The target is a nucleotidyl transferase AbiEii/AbiGii toxin family protein from Bacteroidota, possibly a single domain of it.

Target sequence: MDRITKLQLAFCSFLIPDDNSGINELLGTKLRALYQRSKGRDLFDLDYARRNMRVNVDEIIHCFTKYIEFATGKRAPTQKEFLLNIEGKATDSNFIGDMEGLLRPEIKFDVAAAFDWLKADVIQKM

Starting binder sequence: QHPTMFDVAENITEKEFKKLRKRIVDFLKEQGVKKLAKHVRKAKSLFEIMALFFGDGIEDLLN

The two are predicted to dock like this:
Amino acid sequence: MDRITKLQLAFCSFLIPDDNSGINELLGTKLRALYQRSKGRDLFDLDYARRNMRVNVDEIIHCFTKYIEFATGKRAPTQKEFLLNIEGKATDSNFIGDMEGLLRPEIKFDVAAAFDWLKADVIQKM
Amino acid sequence: QHPTMFDVAENITEKEFKKLRKRIVDFLKEQGVKKLAKHVRKAKSLFEIMALFFGDGIEDLLN
């Protein structure tokens, strides 16, 4: 987990002192970032957390919904809208380029498995 | 349905906010993130602090 993500998690834990709730708040912000920008590291962070930590997808989606509504003044995207957005990113040169630094041999990141998990376990619950 | 950090920011009193802001500033100083700590100390609301932590500019504040 990189320095920025560690600081963000610590901040979430100051606001929501339940240890399990802080990670779900952070991942809600990462899910928002994944939707609104084209950076593969957001997918990496989500995948890393679901593999290494106990997360609650329903809470992640709830936090994501609140963040999107607050940040934009608009409703959160539907399941279909999120899926179309993500499928567009899989071929986006900015998204792919950001991930290339994460695909180094010493870093364990399976992009296909991460997308499969996101679709099957997160987007499907939207 | 549990409260989110946005619910906390919406309902926090001024006294609670100032106490929380100081705890966050002290933590950031301990982590050696002086520039972010300086910006947090000047923040007038918890929403402003959230914007610092989750905004795209955070990379510039890690010194």

All structures and outcomes here are computed predictions, judged at the binding interface, rather than measurements.

## Candidate 1

Problem: The starting binder is the first baseline. What happens with Met5→Arg in its helix 1 and Phe54→Val in its helix 4?

Solution: The candidate scores below the baseline. Arg5 adds salt bridges to target Asp19 and Glu25, but Val54 keeps only Thr29 from the pocket Phe54 fills, losing target Gln8, Phe11, Cys12 and Tyr67. Losing the ring may outweigh the new salt bridges, though neither edit is tested alone.

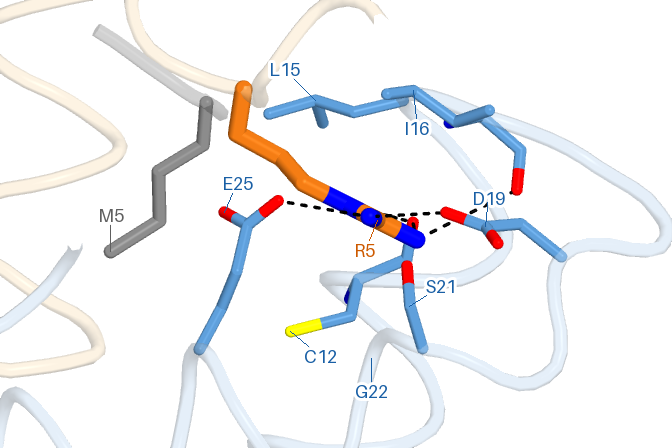
Met5→Arg near target Cys12, Ile16, Asp19 and Glu25, with the old side chain gray, the new one orange and target residues blue. Throughout, dashed lines are the polar contacts of just the one model drawn; only those that persist from model to model count as bonds in the text.

## Candidate 2

Problem: How does the binder fare with Gln1→Asn at its N-terminus and Glu59→Asp in helix 5?

Solution: It scores level with the baseline, which stays. Both side chains shorten by one carbon. Asn1 gives up the hydrogen bond to target His62, while Asp59 loses the salt bridge to target Arg41 and only grazes Ile4. These polar links appear dispensable.

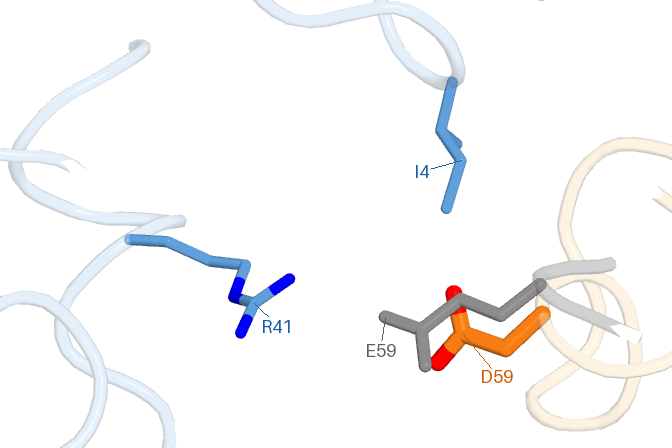
Glu59→Asp with target Ile4 and Arg41.

## Candidate 3

Problem: What does Phe53→Arg do in binder helix 4?

Solution: By the model, this candidate is far less likely to bind. Phe53 rests against target Leu7 and Phe11, and its backbone hydrogen-bonds to Gln8. With arginine, the binder cannot be placed reliably. A charge probably fits poorly on this nonpolar surface, where it would shed water without gaining a partner.

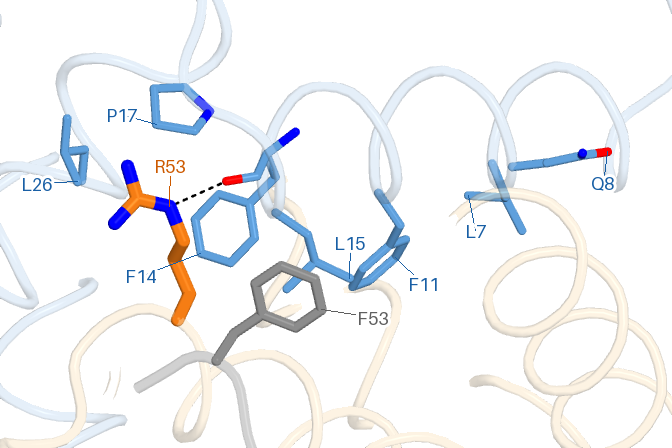
Phe53→Arg with target residues including Leu7, Gln8 and Phe11.

## Candidate 4

Problem: What follows from Arg23→His and Gln31→Asn, both in binder helix 2?

Solution: The score hardly moves, and the baseline stays. His23 lies against target Phe14 as arginine does, so that contact seems not to need arginine's charge. The shorter Asn31 leaves target Leu7 and just brushes Arg3, at no evident cost.

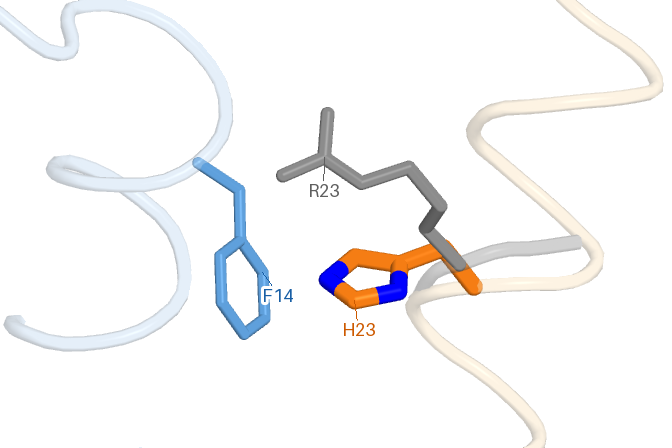
Arg23→His beside target Phe14.

## Candidate 5

Problem: How does Phe27→Tyr, which adds a hydroxyl to a ring in binder helix 2, compare?

Solution: It scores about the same and is not kept. Phe27 covers target Leu7, Ala10 and Phe14, and tyrosine retains the last two. The ring apparently does enough without Leu7, and the hydroxyl finds no hydrogen bond to the target.

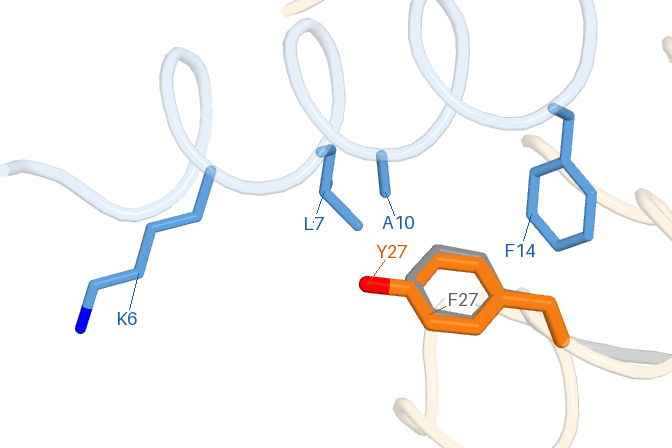
Phe27→Tyr with target Lys6, Leu7, Ala10 and Phe14.

## Candidate 6

Problem: What is the effect of Phe53→Asp in binder helix 4 together with Glu59→Met in helix 5?

Solution: The pair scores far below the baseline. No dependable binding arrangement emerges, so new contacts cannot be read. The edits remove the ring against target Leu7 and Phe11 and the acid paired with Arg41. Position 53 is the likelier cause, since a charge there is costly in candidate 3, while candidate 2 tolerates losing the salt bridge.

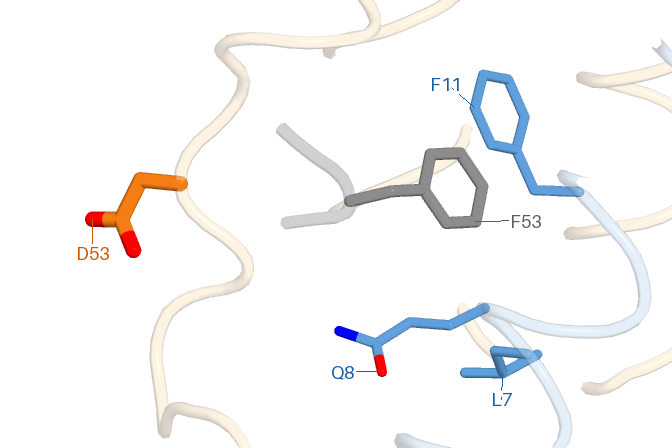
Phe53→Asp, overlaid on the baseline's pose, with target Leu7, Gln8 and Phe11.

## Candidate 7

Problem: What happens when Thr4→Val replaces a hydroxyl with a methyl group in binder helix 1?

Solution: The candidate scores above the baseline and takes its place. Thr4 touches target His62, whereas Val4 meets Ile16 and makes a backbone hydrogen bond to Glu25. Binder Pro3 now settles against target His62 and Cys63, although binder Asp7 loses its salt bridge to Lys66. The nonpolar side chain seems to reseat the N-terminus more favorably.

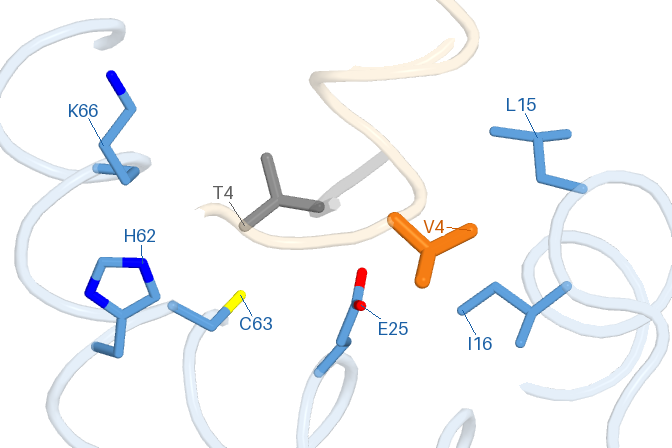
Thr4→Val with target residues including Ile16, Glu25, His62 and Cys63.

## Candidate 8

Problem: With Val4 carried forward, how does Phe27→Trp in binder helix 2 fare?

Solution: Binding is about as likely as before, by the model, and Phe27 stays. Tryptophan covers the same target residues, Leu7, Ala10 and Phe14, while binder Gln31 slips off Leu7. There seems to be room for a larger ring but no reward for it.

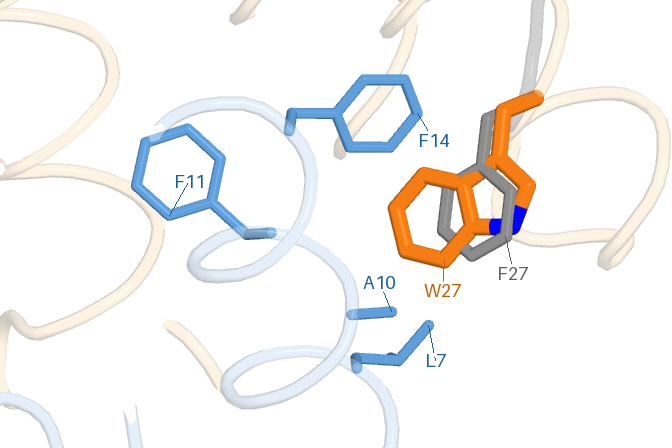
Phe27→Trp with target Leu7, Ala10, Phe11 and Phe14.

## Candidate 9

Problem: What comes of Val4→Tyr in binder helix 1 and Ile24→Phe in helix 2?

Solution: This combination scores below the baseline. Tyr4 leaves target Ile16 for Glu59, His62 and Cys63, hydrogen-bonding to Glu59, and binder Pro3 loses its hold on the latter two. Phe24 keeps isoleucine's partners, target Phe11 and Phe14. The rearranged N-terminus is a plausible cause, but a cost from the bulkier Phe24 cannot be excluded.

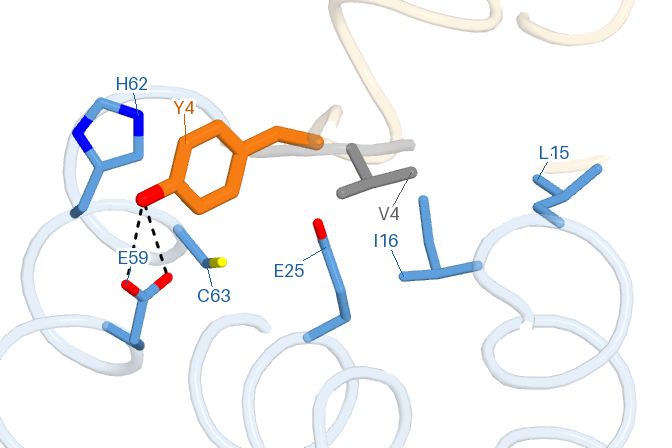
Val4→Tyr with target residues including Ile16, Glu59, His62 and Cys63.

## Candidate 10

Problem: How does Pro3→Phe, in the binder's N-terminal loop, affect the prediction?

Solution: The score falls far below the baseline's. Pro3 touches target His62, Cys63 and Lys66. Phenylalanine drops Lys66, and binder Gln1 loses its backbone hydrogen bond to His62. These modest changes do not fully explain so large a fall; proline's restraint on the backbone may also matter.

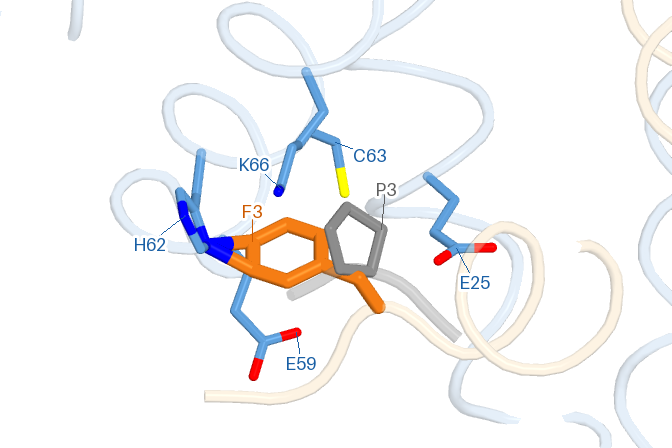
Pro3→Phe with target residues including His62, Cys63 and Lys66.

## Candidate 11

Problem: What does Val4→Asn do in binder helix 1?

Solution: The model makes binding far less likely. Asn4 hydrogen-bonds to target His62 but abandons Ile16 and the backbone bond to Glu25. Binder Gln1 also loses its bond to His62, and Pro3 comes away from His62 and Cys63. The polar side chain seems to trade a well-seated segment for one hydrogen bond.

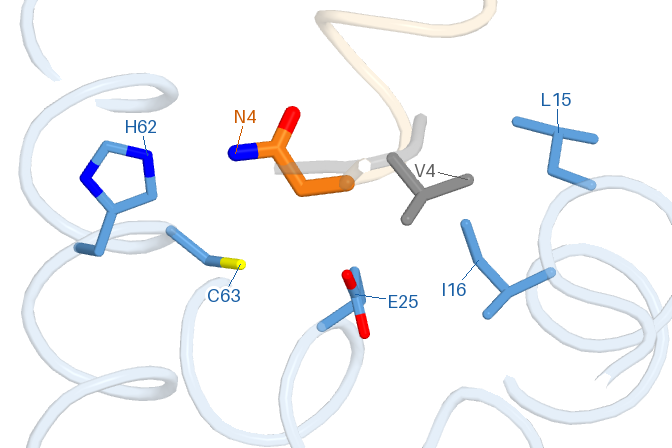
Val4→Asn with target residues including Ile16, Glu25 and His62.

## Candidate 12

Problem: How do Val4→Ser in binder helix 1 and Phe54→Gln in helix 4 compare with the baseline?

Solution: Together they score below it. Ser4 only skims target Ile16, Glu25 and Lys66, and binder Pro3 again leaves His62 and Cys63. Gln54 remains in its pocket and hydrogen-bonds to target Thr29, but no longer reaches Cys12 or Leu26. Both edits give up nonpolar contact, and either could be responsible.

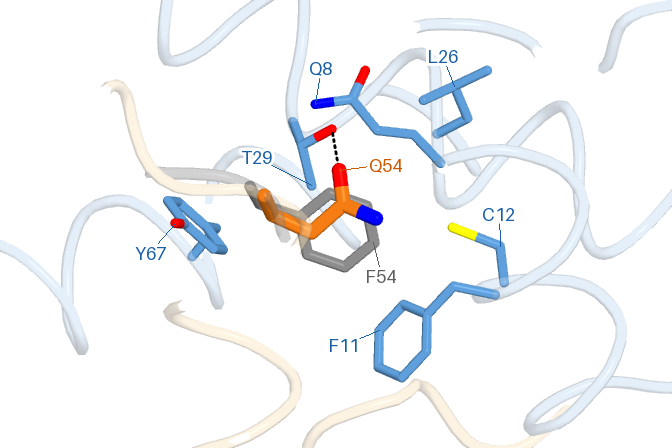
Phe54→Gln with target Gln8, Phe11, Cys12, Leu26, Thr29 and Tyr67.

## Candidate 13

Problem: What is the result of Val33→Thr in the loop after binder helix 2?

Solution: The score is essentially unchanged, so Val33 stays. Valine leans on target Leu7, whereas threonine has only glancing contact with Leu7 and Arg3. Binder Gln31 gains a backbone hydrogen bond to Arg3. This position probably lies at the rim, where a hydroxyl is easily accommodated.

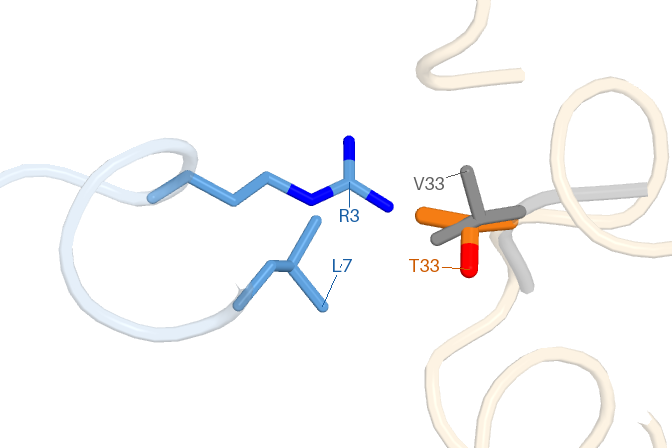
Val33→Thr with target Arg3 and Leu7.

## Candidate 14

Problem: What happens with Leu28→Ile in binder helix 2 and Leu62→Met in helix 5?

Solution: The pair scores above the baseline, and both edits are carried forward. Leu62 touches target Ile4 and has a backbone hydrogen bond to Arg3. The longer, flexible Met62 keeps both and also lies along Arg3 and Leu7. Ile28 loses leucine's faint contact with target Leu7. Methionine's wider coverage may explain the gain, though the edits are not separated.

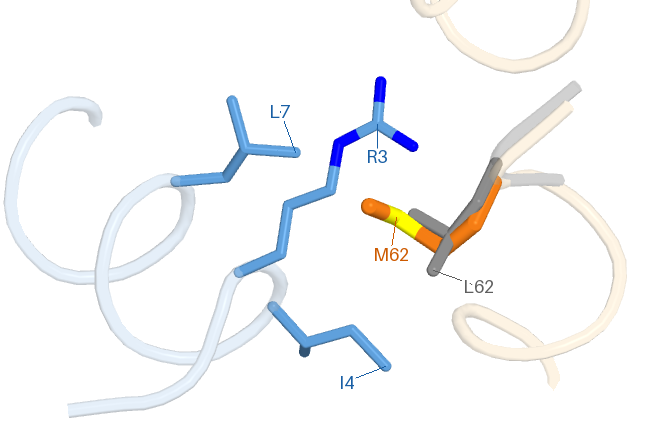
Leu62→Met with target Arg3, Ile4 and Leu7.

## Candidate 15

Problem: How does Val4→Pro, near the start of binder helix 1, fare?

Solution: By the model it is more likely to bind, and it becomes the baseline. Pro4 keeps the contact with target Ile16. Proline has no backbone NH to donate, and the backbone bond to target Glu25 disappears here while one appears at binder Phe6. Binder Pro3 leaves target His62 and gains Tyr67, and binder Met50 reaches Leu15. Proline suits the first turn of a helix, so it may steady this segment while staying compact and nonpolar.

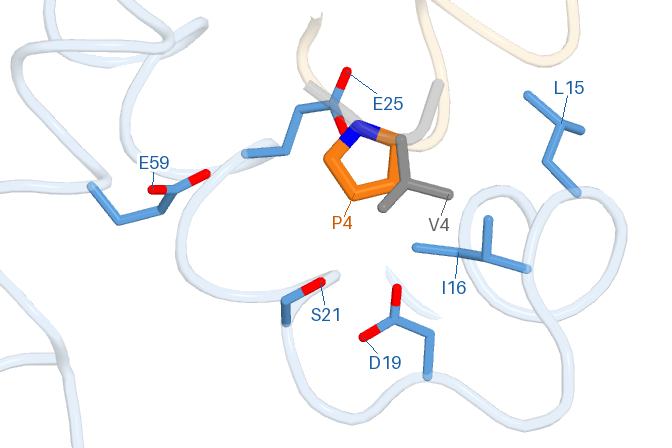
Val4→Pro with target residues including Leu15, Ile16 and Glu25.

## Candidate 16

Problem: What does Ile24→Ser do in binder helix 2?

Solution: It scores far below the baseline. Ile24 sits against target Phe11 and Phe14, which serine scarcely reaches, and binder Met50 loses target Leu15. The small polar side chain probably leaves a gap in the hydrophobic center of the interface.

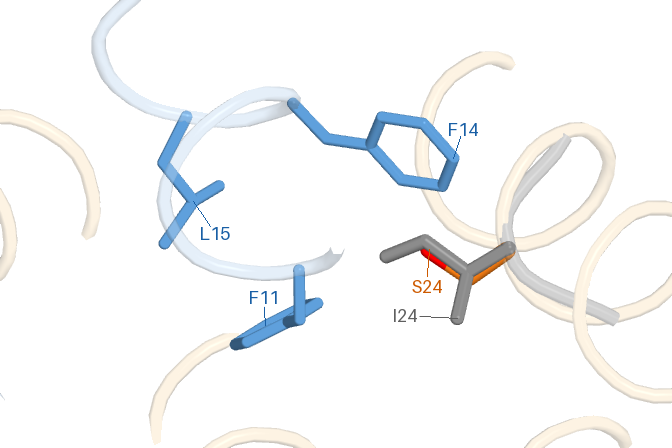
Ile24→Ser with target Phe11, Phe14 and Leu15.

## Candidate 17

Problem: What follows from Phe27→His in binder helix 2 and Phe47→Leu in helix 4?

Solution: The candidate is less likely to bind, by the model. His27 keeps target Ala10 and Phe14 but loses Leu7, while Leu47 still meets target Phe70. Tyr27 also loses Leu7 without penalty, so that loss alone is an unlikely explanation. Histidine's smaller, more polar ring or the missing aromatic ring at 47 could be the cause.

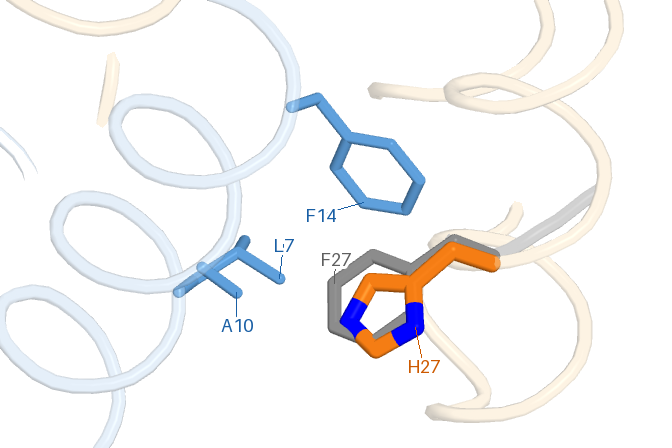
Phe27→His with target Leu7, Ala10 and Phe14.

## What the target wants

The best design is candidate 15, which differs from the start by Thr4→Pro, Leu28→Ile and Leu62→Met. It scores far above the starting binder, and its interface is predicted with confidence.

Final binder sequence: QHPPMFDVAENITEKEFKKLRKRIVDFIKEQGVKKLAKHVRKAKSLFEIMALFFGDGIEDLMN

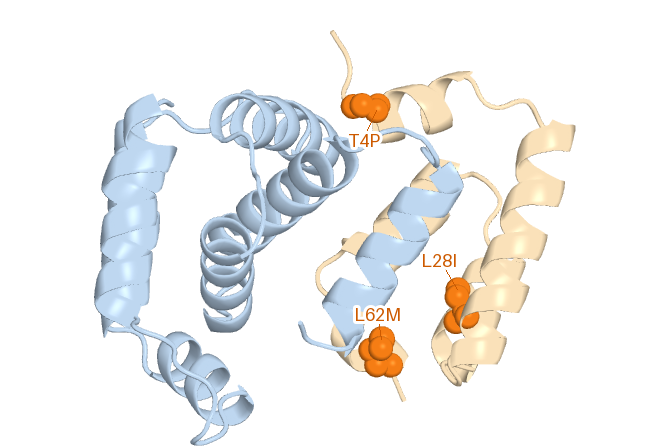
The final complex, with the target pale blue, the binder pale orange and the side chains that differ from the start as orange spheres.

The predictions favor nonpolar coverage of the target helix bearing Leu7, Phe11, Phe14 and Leu15. Binder Phe53 and a substantial hydrophobic side chain at 24, such as isoleucine, appear central. Position 27 accepts phenylalanine, tyrosine or tryptophan. Phenylalanine looks preferable at 54, between target Phe11, Cys12, Leu26 and Thr29, and methionine at 62, against target Arg3, Ile4 and Leu7, although the evidence for both comes from paired edits.

At the binder's N-terminus, the predictions favor Pro3 beside target Cys63 and Lys66, followed by a compact nonpolar residue against target Ile16: valine or, better still, proline. Binder positions 1, 23, 31, 33 and 59 tolerate the modest edits tried.

The predictions argue against a charge at binder position 53, serine at 24, phenylalanine at 3, and asparagine at 4, with serine and tyrosine there also suspect. Above all, they discourage giving up close nonpolar contact for an extra hydrogen bond or salt bridge.